# A nanobody against a putative stress protein from Cyclobacteriaceae

The surface this nanobody covers has three parts: a helix rich in histidine and arginine, an acidic strand and turn, and a second helical stretch bearing lysine and arginine. It belongs to a putative stress protein (General stress protein 26) from Cyclobacteriaceae. All structures and outcomes here are computed, and none has been tested experimentally.

Target: MLFHEQESLSEIFHSVRHELHRGALDHKHPFRYIALATQTEEDLDLRYVVLREVDDDLNFYIFSDSRTRKVFHANTNPKVAVLLYHPNKKIQIRVKGQATVHQRDDLSTKMWTRVQGDGKKAYNPRVAPGSRIAHPEEAHQWPETMDDENFTVIKISPNHIDALQLNAQEHLRVEFSKNNDDWEMNWIAP

Starting nanobody: QVQLQESGGGLEQPGGSLRLSCATSGVLDGFMRVGWYRQAPGKQRELVATFIGKDMPVYADFVEGRFTISRDNAKNTVYLQMNGLRPEDTAVYYCHAKDLLDELPPQDQYWGQGTQVTVSS

Predicted starting complex, target first:
Amino acid sequence: MLFHEQESLSEIFHSVRHELHRGALDHKHPFRYIALATQTEEDLDLRYVVLREVDDDLNFYIFSDSRTRKVFHANTNPKVAVLLYHPNKKIQIRVKGQATVHQRDDLSTKMWTRVQGDGKKAYNPRVAPGSRIAHPEEAHQWPETMDDENFTVIKISPNHIDALQLNAQEHLRVEFSKNNDDWEMNWIAP
Amino acid sequence: QVQLQESGGGLEQPGGSLRLSCATSGVLDGFMRVGWYRQAPGKQRELVATFIGKDMPVYADFVEGRFTISRDNAKNTVYLQMNGLRPEDTAVYYCHAKDLLDELPPQDQYWGQGTQVTVSS
Repeated sequence: MLFHEQESLSEIFHSVRHELHRGALDHKHPFRYIALATQTEEDLDLRYVVLREVDDDLNFYIFSDSRTRKVFHANTNPKVAVLLYHPNKKIQIRVKGQATVHQRDDLSTKMWTRVQGDGKKAYNPRVAPGSRIAHPEEAHQWPETMDDENFTVIKISPNHIDALQLNAQEHLRVEFSKNNDDWEMNWIAP
Repeated sequence: QVQLQESGGGLEQPGGSLRLSCATSGVLDGFMRVGWYRQAPGKQRELVATFIGKDMPVYADFVEGRFTISRDNAKNTVYLQMNGLRPEDTAVYYCHAKDLLDELPPQDQYWGQGTQVTVSS
């Protein structure tokens, strides 16, 4: 279990932050791949993304191609949700927040330096992700020179975190809500 | 530029212990993260342990309570106490530090040169 009934809310928040940071730092951690929900008024979509960075303020950073639906959604409506699950610790974490899209700015340029070697291919396919193709090999085309033209960083600034600790006997649930740079903490019914 | 200098690596037997040190030229409390990664031959570099801010240590799962990260702020030094060593722990161990993201120099991560840890089979 990640947390127990006898712990204070501050101790539980510390444990939740610890696991979120591990998701970005340890490529084998179950939070490495997270489910990201994005929307417009006319569309709702969900997919796994790689959790690339978590900073001291708990902002999440993911990488994308600018031509994807998630980038279009985030530019249109910044409200997003993230779902994380740890199968061994039996904890579900739900995060709500605001997305900002970073393309060819200081942040995205800095993050591009971390994409090495063949990893650059993920952001340089000649055929835009999600395009219809007649045969699979049509999507296997890359330029000779890889650049950051389509490289995009989505920064997610959390304002609400809901942690559900499954326990065969008694489930535990806590919420953390950001208000004016402070986190309010509450037990809530599972 | 932040400079990181590792020491304390060496050859050890299974079940043995080593203590790694990383002296930094920067103030430890000024880093978003400071800690240890490792790279075995033919493998990707992976987290071992790091501090987040001043007081939150984070460990990789494979550590299994065998390693402990600690710090001495007066000496600007971070330590990794490695107990219960296994042949699988054989790797180059790197000190790593990361500045806050809102400090926008071109370089926000720093690596030491590495120290070899070898655990005989």

Numbering runs sequentially along each chain, not by an antibody scheme. Each variant is built on, and compared with, the best design so far, called the template.

## CDR2 and the histidine-rich helix

The first variant changes I to T at position 52 and L to F at position 101. Binder I52 rests on target H21, and binder L101 on target Y61. Computed binding goes down, and the model cannot place the nanobody reliably. Either the smaller, polar threonine or the bulkier ring could be responsible.

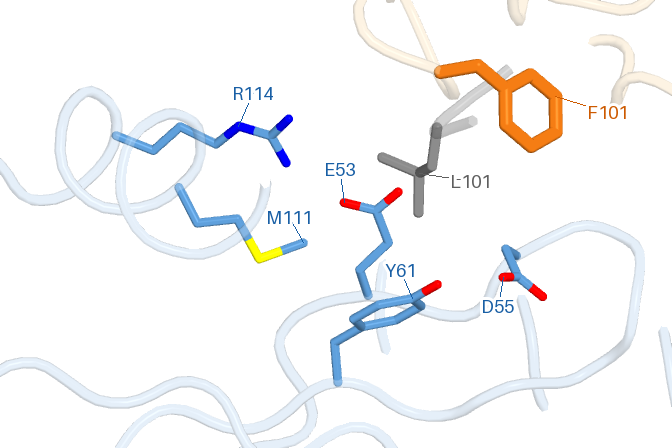
L to F at position 101 near target Y61 and M111, with the old side chain gray, the new one orange and target residues blue. In every panel, a dashed line is a polar contact in that particular model; the text counts only contacts that most of the models share.

Next comes G to E at position 53, where the glycine only grazes target D56. The predicted gain is large, and this becomes the template. The glutamate forms a salt bridge with target R17, hydrogen bonds to H21 and the backbone at the D56 contact, and packs against both H21 and D56. It probably fills empty space while offering charge to the basic helix. The pose also shifts, with binder R33 trading its salt bridge from target E53 to D56.

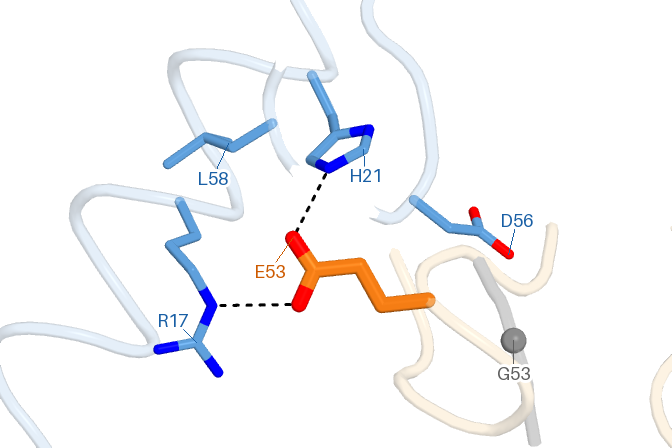
G to E at position 53, with target R17, H21 and D56.

Binder Y59 has a backbone hydrogen bond to target H18. Changing Y to E at position 59 is computed to be strongly unfavorable, leaving no trustworthy pose. Glutamate could make the same backbone bond, so that contact does not explain the loss.

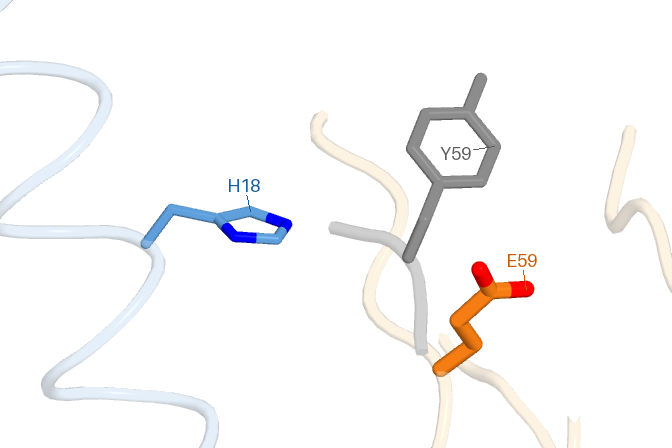
Y to E at position 59, beside target H18.

## CDR2 and CDR3 across the two helices

Another variant pairs Y to E at position 59 with P to D at position 105. The tyrosine has its backbone bond to target H18, while the proline lies against target Y61, L107 and M111. The pair is predicted to bind more weakly. In a shifted pose, binder E59 makes a backbone bond to target R22, and binder D105 only brushes target K110. Losing the proline's nonpolar packing may hurt, although the pair fares less badly than the glutamate alone.

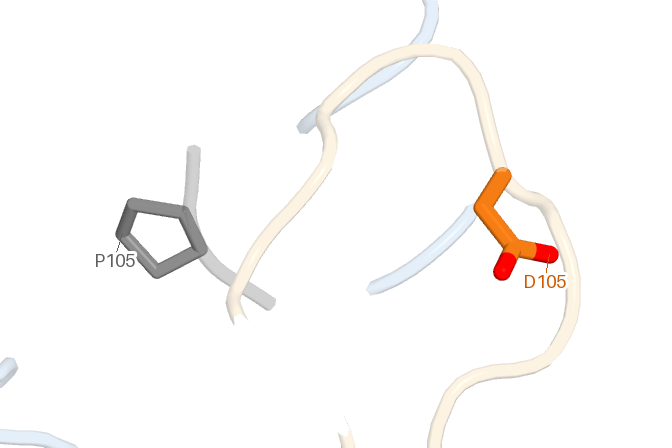
P to D at position 105, with the old binder laid onto the new pose and no target residue near enough to draw.

E to L at position 53 comes with L to D at position 104. Binder E53 engages target R17, H21 and D56. Binder L104 packs on target D106, L107 and K110, with a backbone bond to K110. Computed binding drops sharply, and the placement becomes uncertain. Leucine cannot form the salt bridge, and aspartate brings like charge near target D106, so either change could contribute.

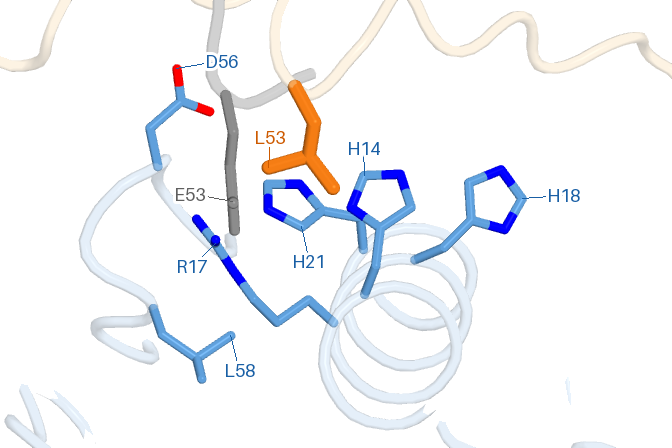
E to L at position 53, among target R17, H21 and D56.

L to P at position 104 is tried alone, replacing the leucine that lies along target D106, L107 and K110. This variant is expected to be a much weaker binder and has no dependable pose. Proline is shorter and constrains the backbone, which may disturb this loop arrangement.

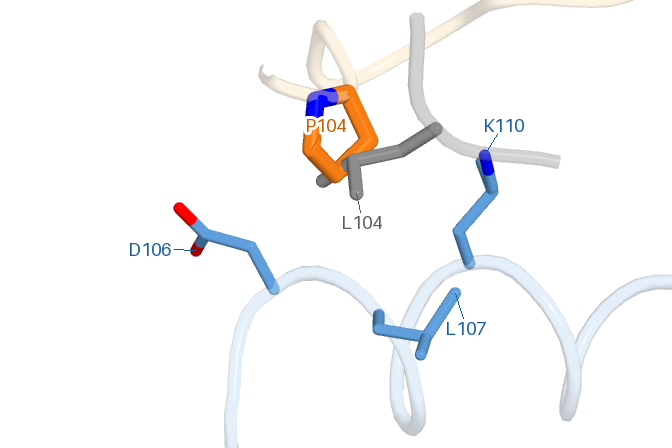
L to P at position 104, with target D106, L107 and K110.

Binder T50 makes only glancing contact with target L25. T to S at position 50 gives a large predicted loss, and the model no longer settles on a complex. The contacts do not account for such an effect from one methyl group.

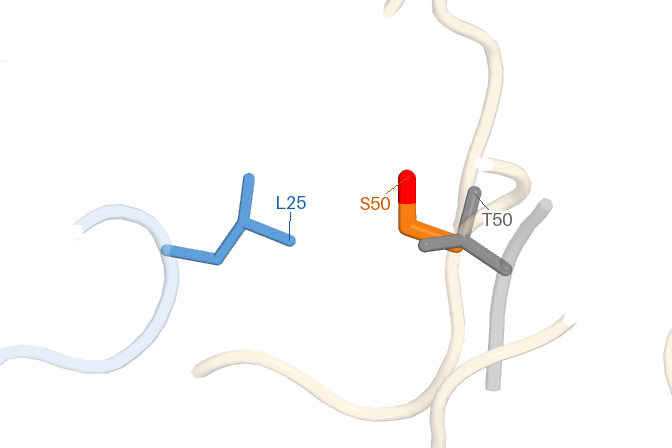
T to S at position 50, near target L25.

L to G at position 104 removes the side chain resting on target D106, L107 and K110. Binding is predicted to be far weaker, with no convincing pose. Lost packing and a looser loop are both plausible causes.

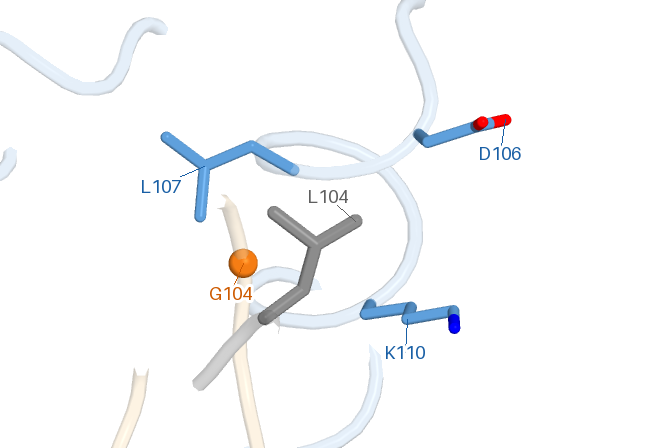
L to G at position 104, beside target D106, L107 and K110.

The next variant changes E to I at position 53 and P to G at position 106. The glutamate holds target R17 and H21, and the proline packs on target K110, M111 and R114, with a backbone bond to K110. The combination is computed to be unfavorable. The pose moves, the isoleucine touches R17 and H21 without polar bonds, and the glycine hardly reaches K110. Both sites lose interactions, so neither can be singled out.

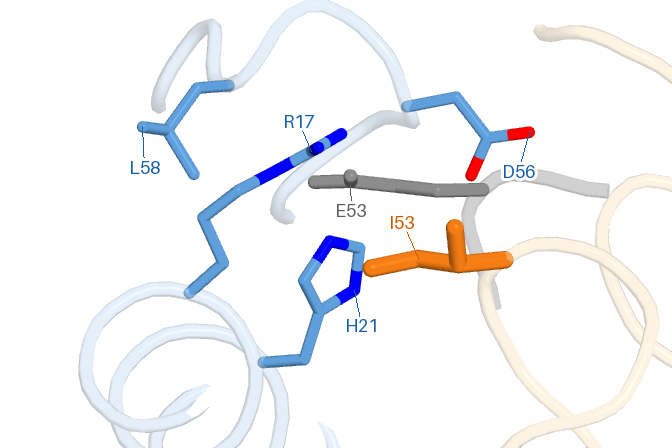
E to I at position 53, with target R17, H21 and D56.

## CDR3 and its neighbors around target K110

L to Y at position 100 is combined with L to P at position 104. Binder L100 skims target D56, while binder L104 packs on target D106, L107 and K110. Computed binding goes up, and both changes enter the template. In a new pose, binder Y100 makes a backbone hydrogen bond to target K110, which the proline scarcely touches. Binder R33 returns to target E53 and L25. Since the proline alone is a large predicted loss, the tyrosine appears to compensate, perhaps by favoring an arrangement that no longer needs the leucine.

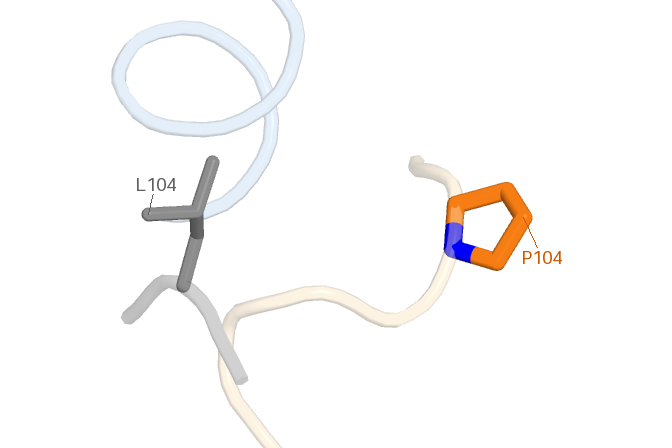
L to P at position 104, with the old binder laid onto the new pose and no target residue close enough to show.

Across the interface, binder M56 sits against target H14 and H18. With M to Y at position 56, the nanobody is predicted to bind much more weakly and cannot be placed with confidence. A rigid ring may fit between the histidines less well than flexible methionine.

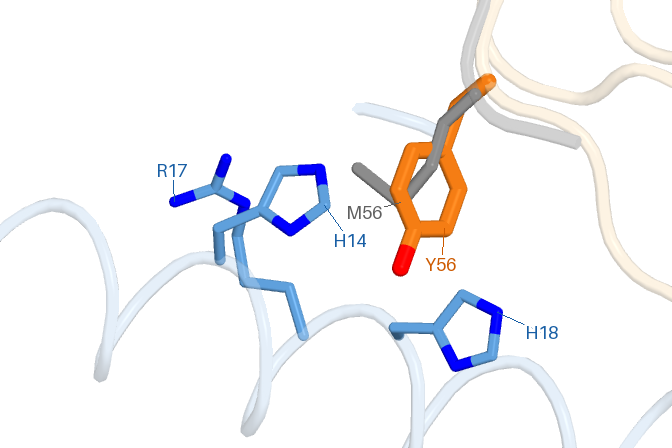
M to Y at position 56, laid onto the earlier pose beside target H14, R17 and H18.

Y to R at position 100 accompanies L to I at position 101. The tyrosine has its backbone bond to target K110, and the leucine contacts target Y61, L107 and M111. Computed binding is essentially unchanged, so the template stays. Arginine keeps the backbone bond, while isoleucine retains only Y61. That bond may matter more than the ring, though the two changes could also offset each other.

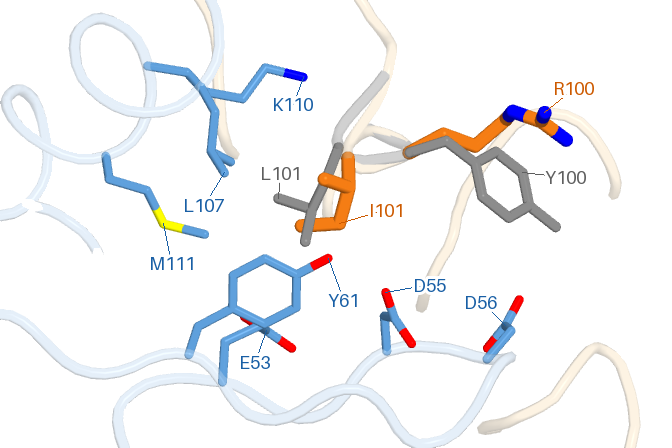
Y to R at position 100 and L to I at position 101, with target D56, Y61, L107, K110 and M111.

## The helix face from target H18 to L25

V to H at position 58 is paired with Y to E at position 59. The valine packs on target R22 and L25, and the tyrosine just reaches R22. This variant is predicted to bind more tightly and becomes the template. The histidine keeps the packing and adds hydrogen bonds to target H18 and D26, while the glutamate stays peripheral. Binder Y100 also gains a hydrogen bond to target D56. The histidine is the likelier contributor, but it is never tried alone.

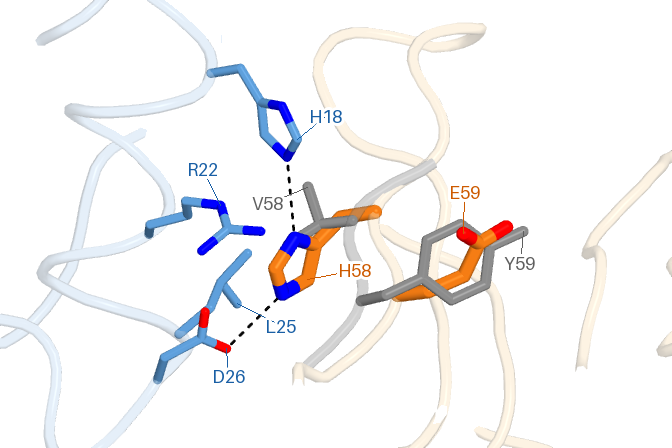
V to H at position 58 and Y to E at position 59, with target H18, R22, L25 and D26.

H to R at position 58 comes with P to M at position 105. The histidine bonds to target H18 and D26 and packs on R22 and L25, while the proline now lies on target D106 and T109. A large predicted loss follows, with no reliable pose. Arginine may be repelled by target R22, or methionine may loosen CDR3.

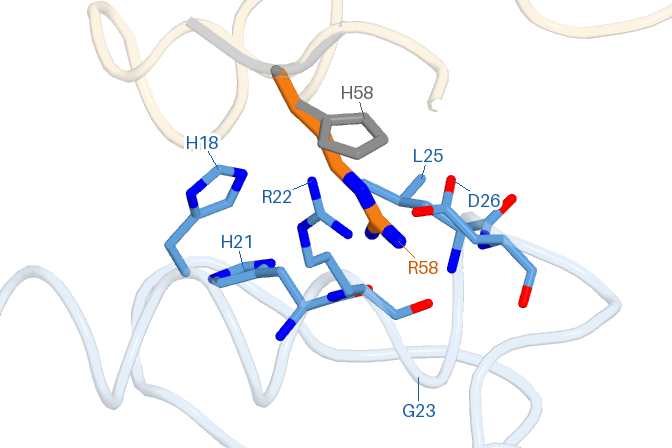
H to R at position 58, laid onto the earlier pose near target H18, R22, L25 and D26.

Binder I52 packs on target H18 and H21, and binder D99 lightly touches target K110. Changing I to Q at position 52 and D to W at position 99 is computed to be highly unfavorable, leaving the pose in doubt. Glutamine may pack poorly on the histidines, or tryptophan may crowd the loop.

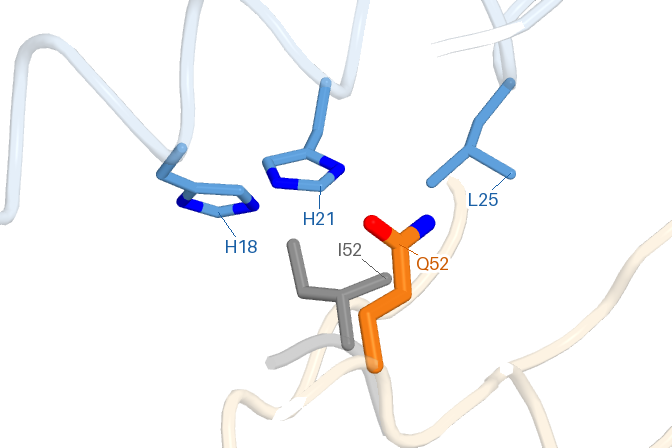
I to Q at position 52, laid onto the earlier pose with target H18, H21 and L25.

## The interface as a whole

The best design carries E53, H58, E59, Y100 and P104. It is expected to be a much stronger binder than the starting nanobody, and its interface is modelled with confidence.

Final nanobody: QVQLQESGGGLEQPGGSLRLSCATSGVLDGFMRVGWYRQAPGKQRELVATFIEKDMPHEADFVEGRFTISRDNAKNTVYLQMNGLRPEDTAVYYCHAKDYLDEPPPQDQYWGQGTQVTVSS

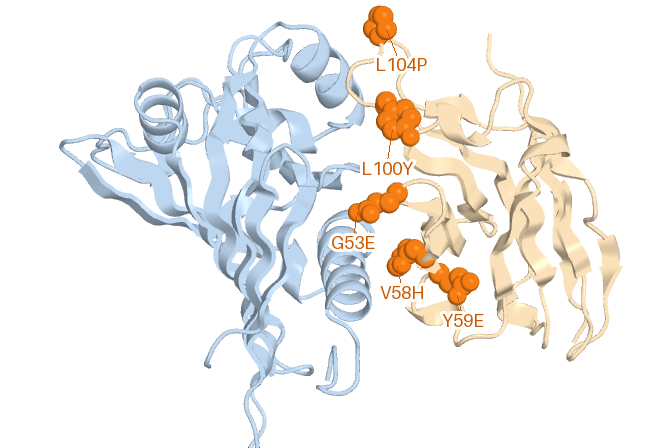
The final complex, with the target pale blue, the binder pale orange and the changed side chains as orange spheres.

On the histidine-rich helix, the predictions most clearly favor glutamate at binder position 53, facing target R17 and H21. Around it, they favor nonpolar I52 and flexible M56 against the histidines, and H58, introduced with E59, linking target H18 and D26. Binder R33 supplies positive charge to the acidic strand. In CDR3, they favor an aliphatic residue at position 101 against target Y61, with backbone bonds from positions 100 and 103 to target K110.

The predictions disfavor tyrosine at binder position 56 and serine at 50. They also disfavor, though only in paired changes, nonpolar residues at 53, polar ones at 52, arginine at 58 and removal of the prolines at 105 or 106. Binder P104 and E59 are favored only with their partner changes, so neither should be adopted alone.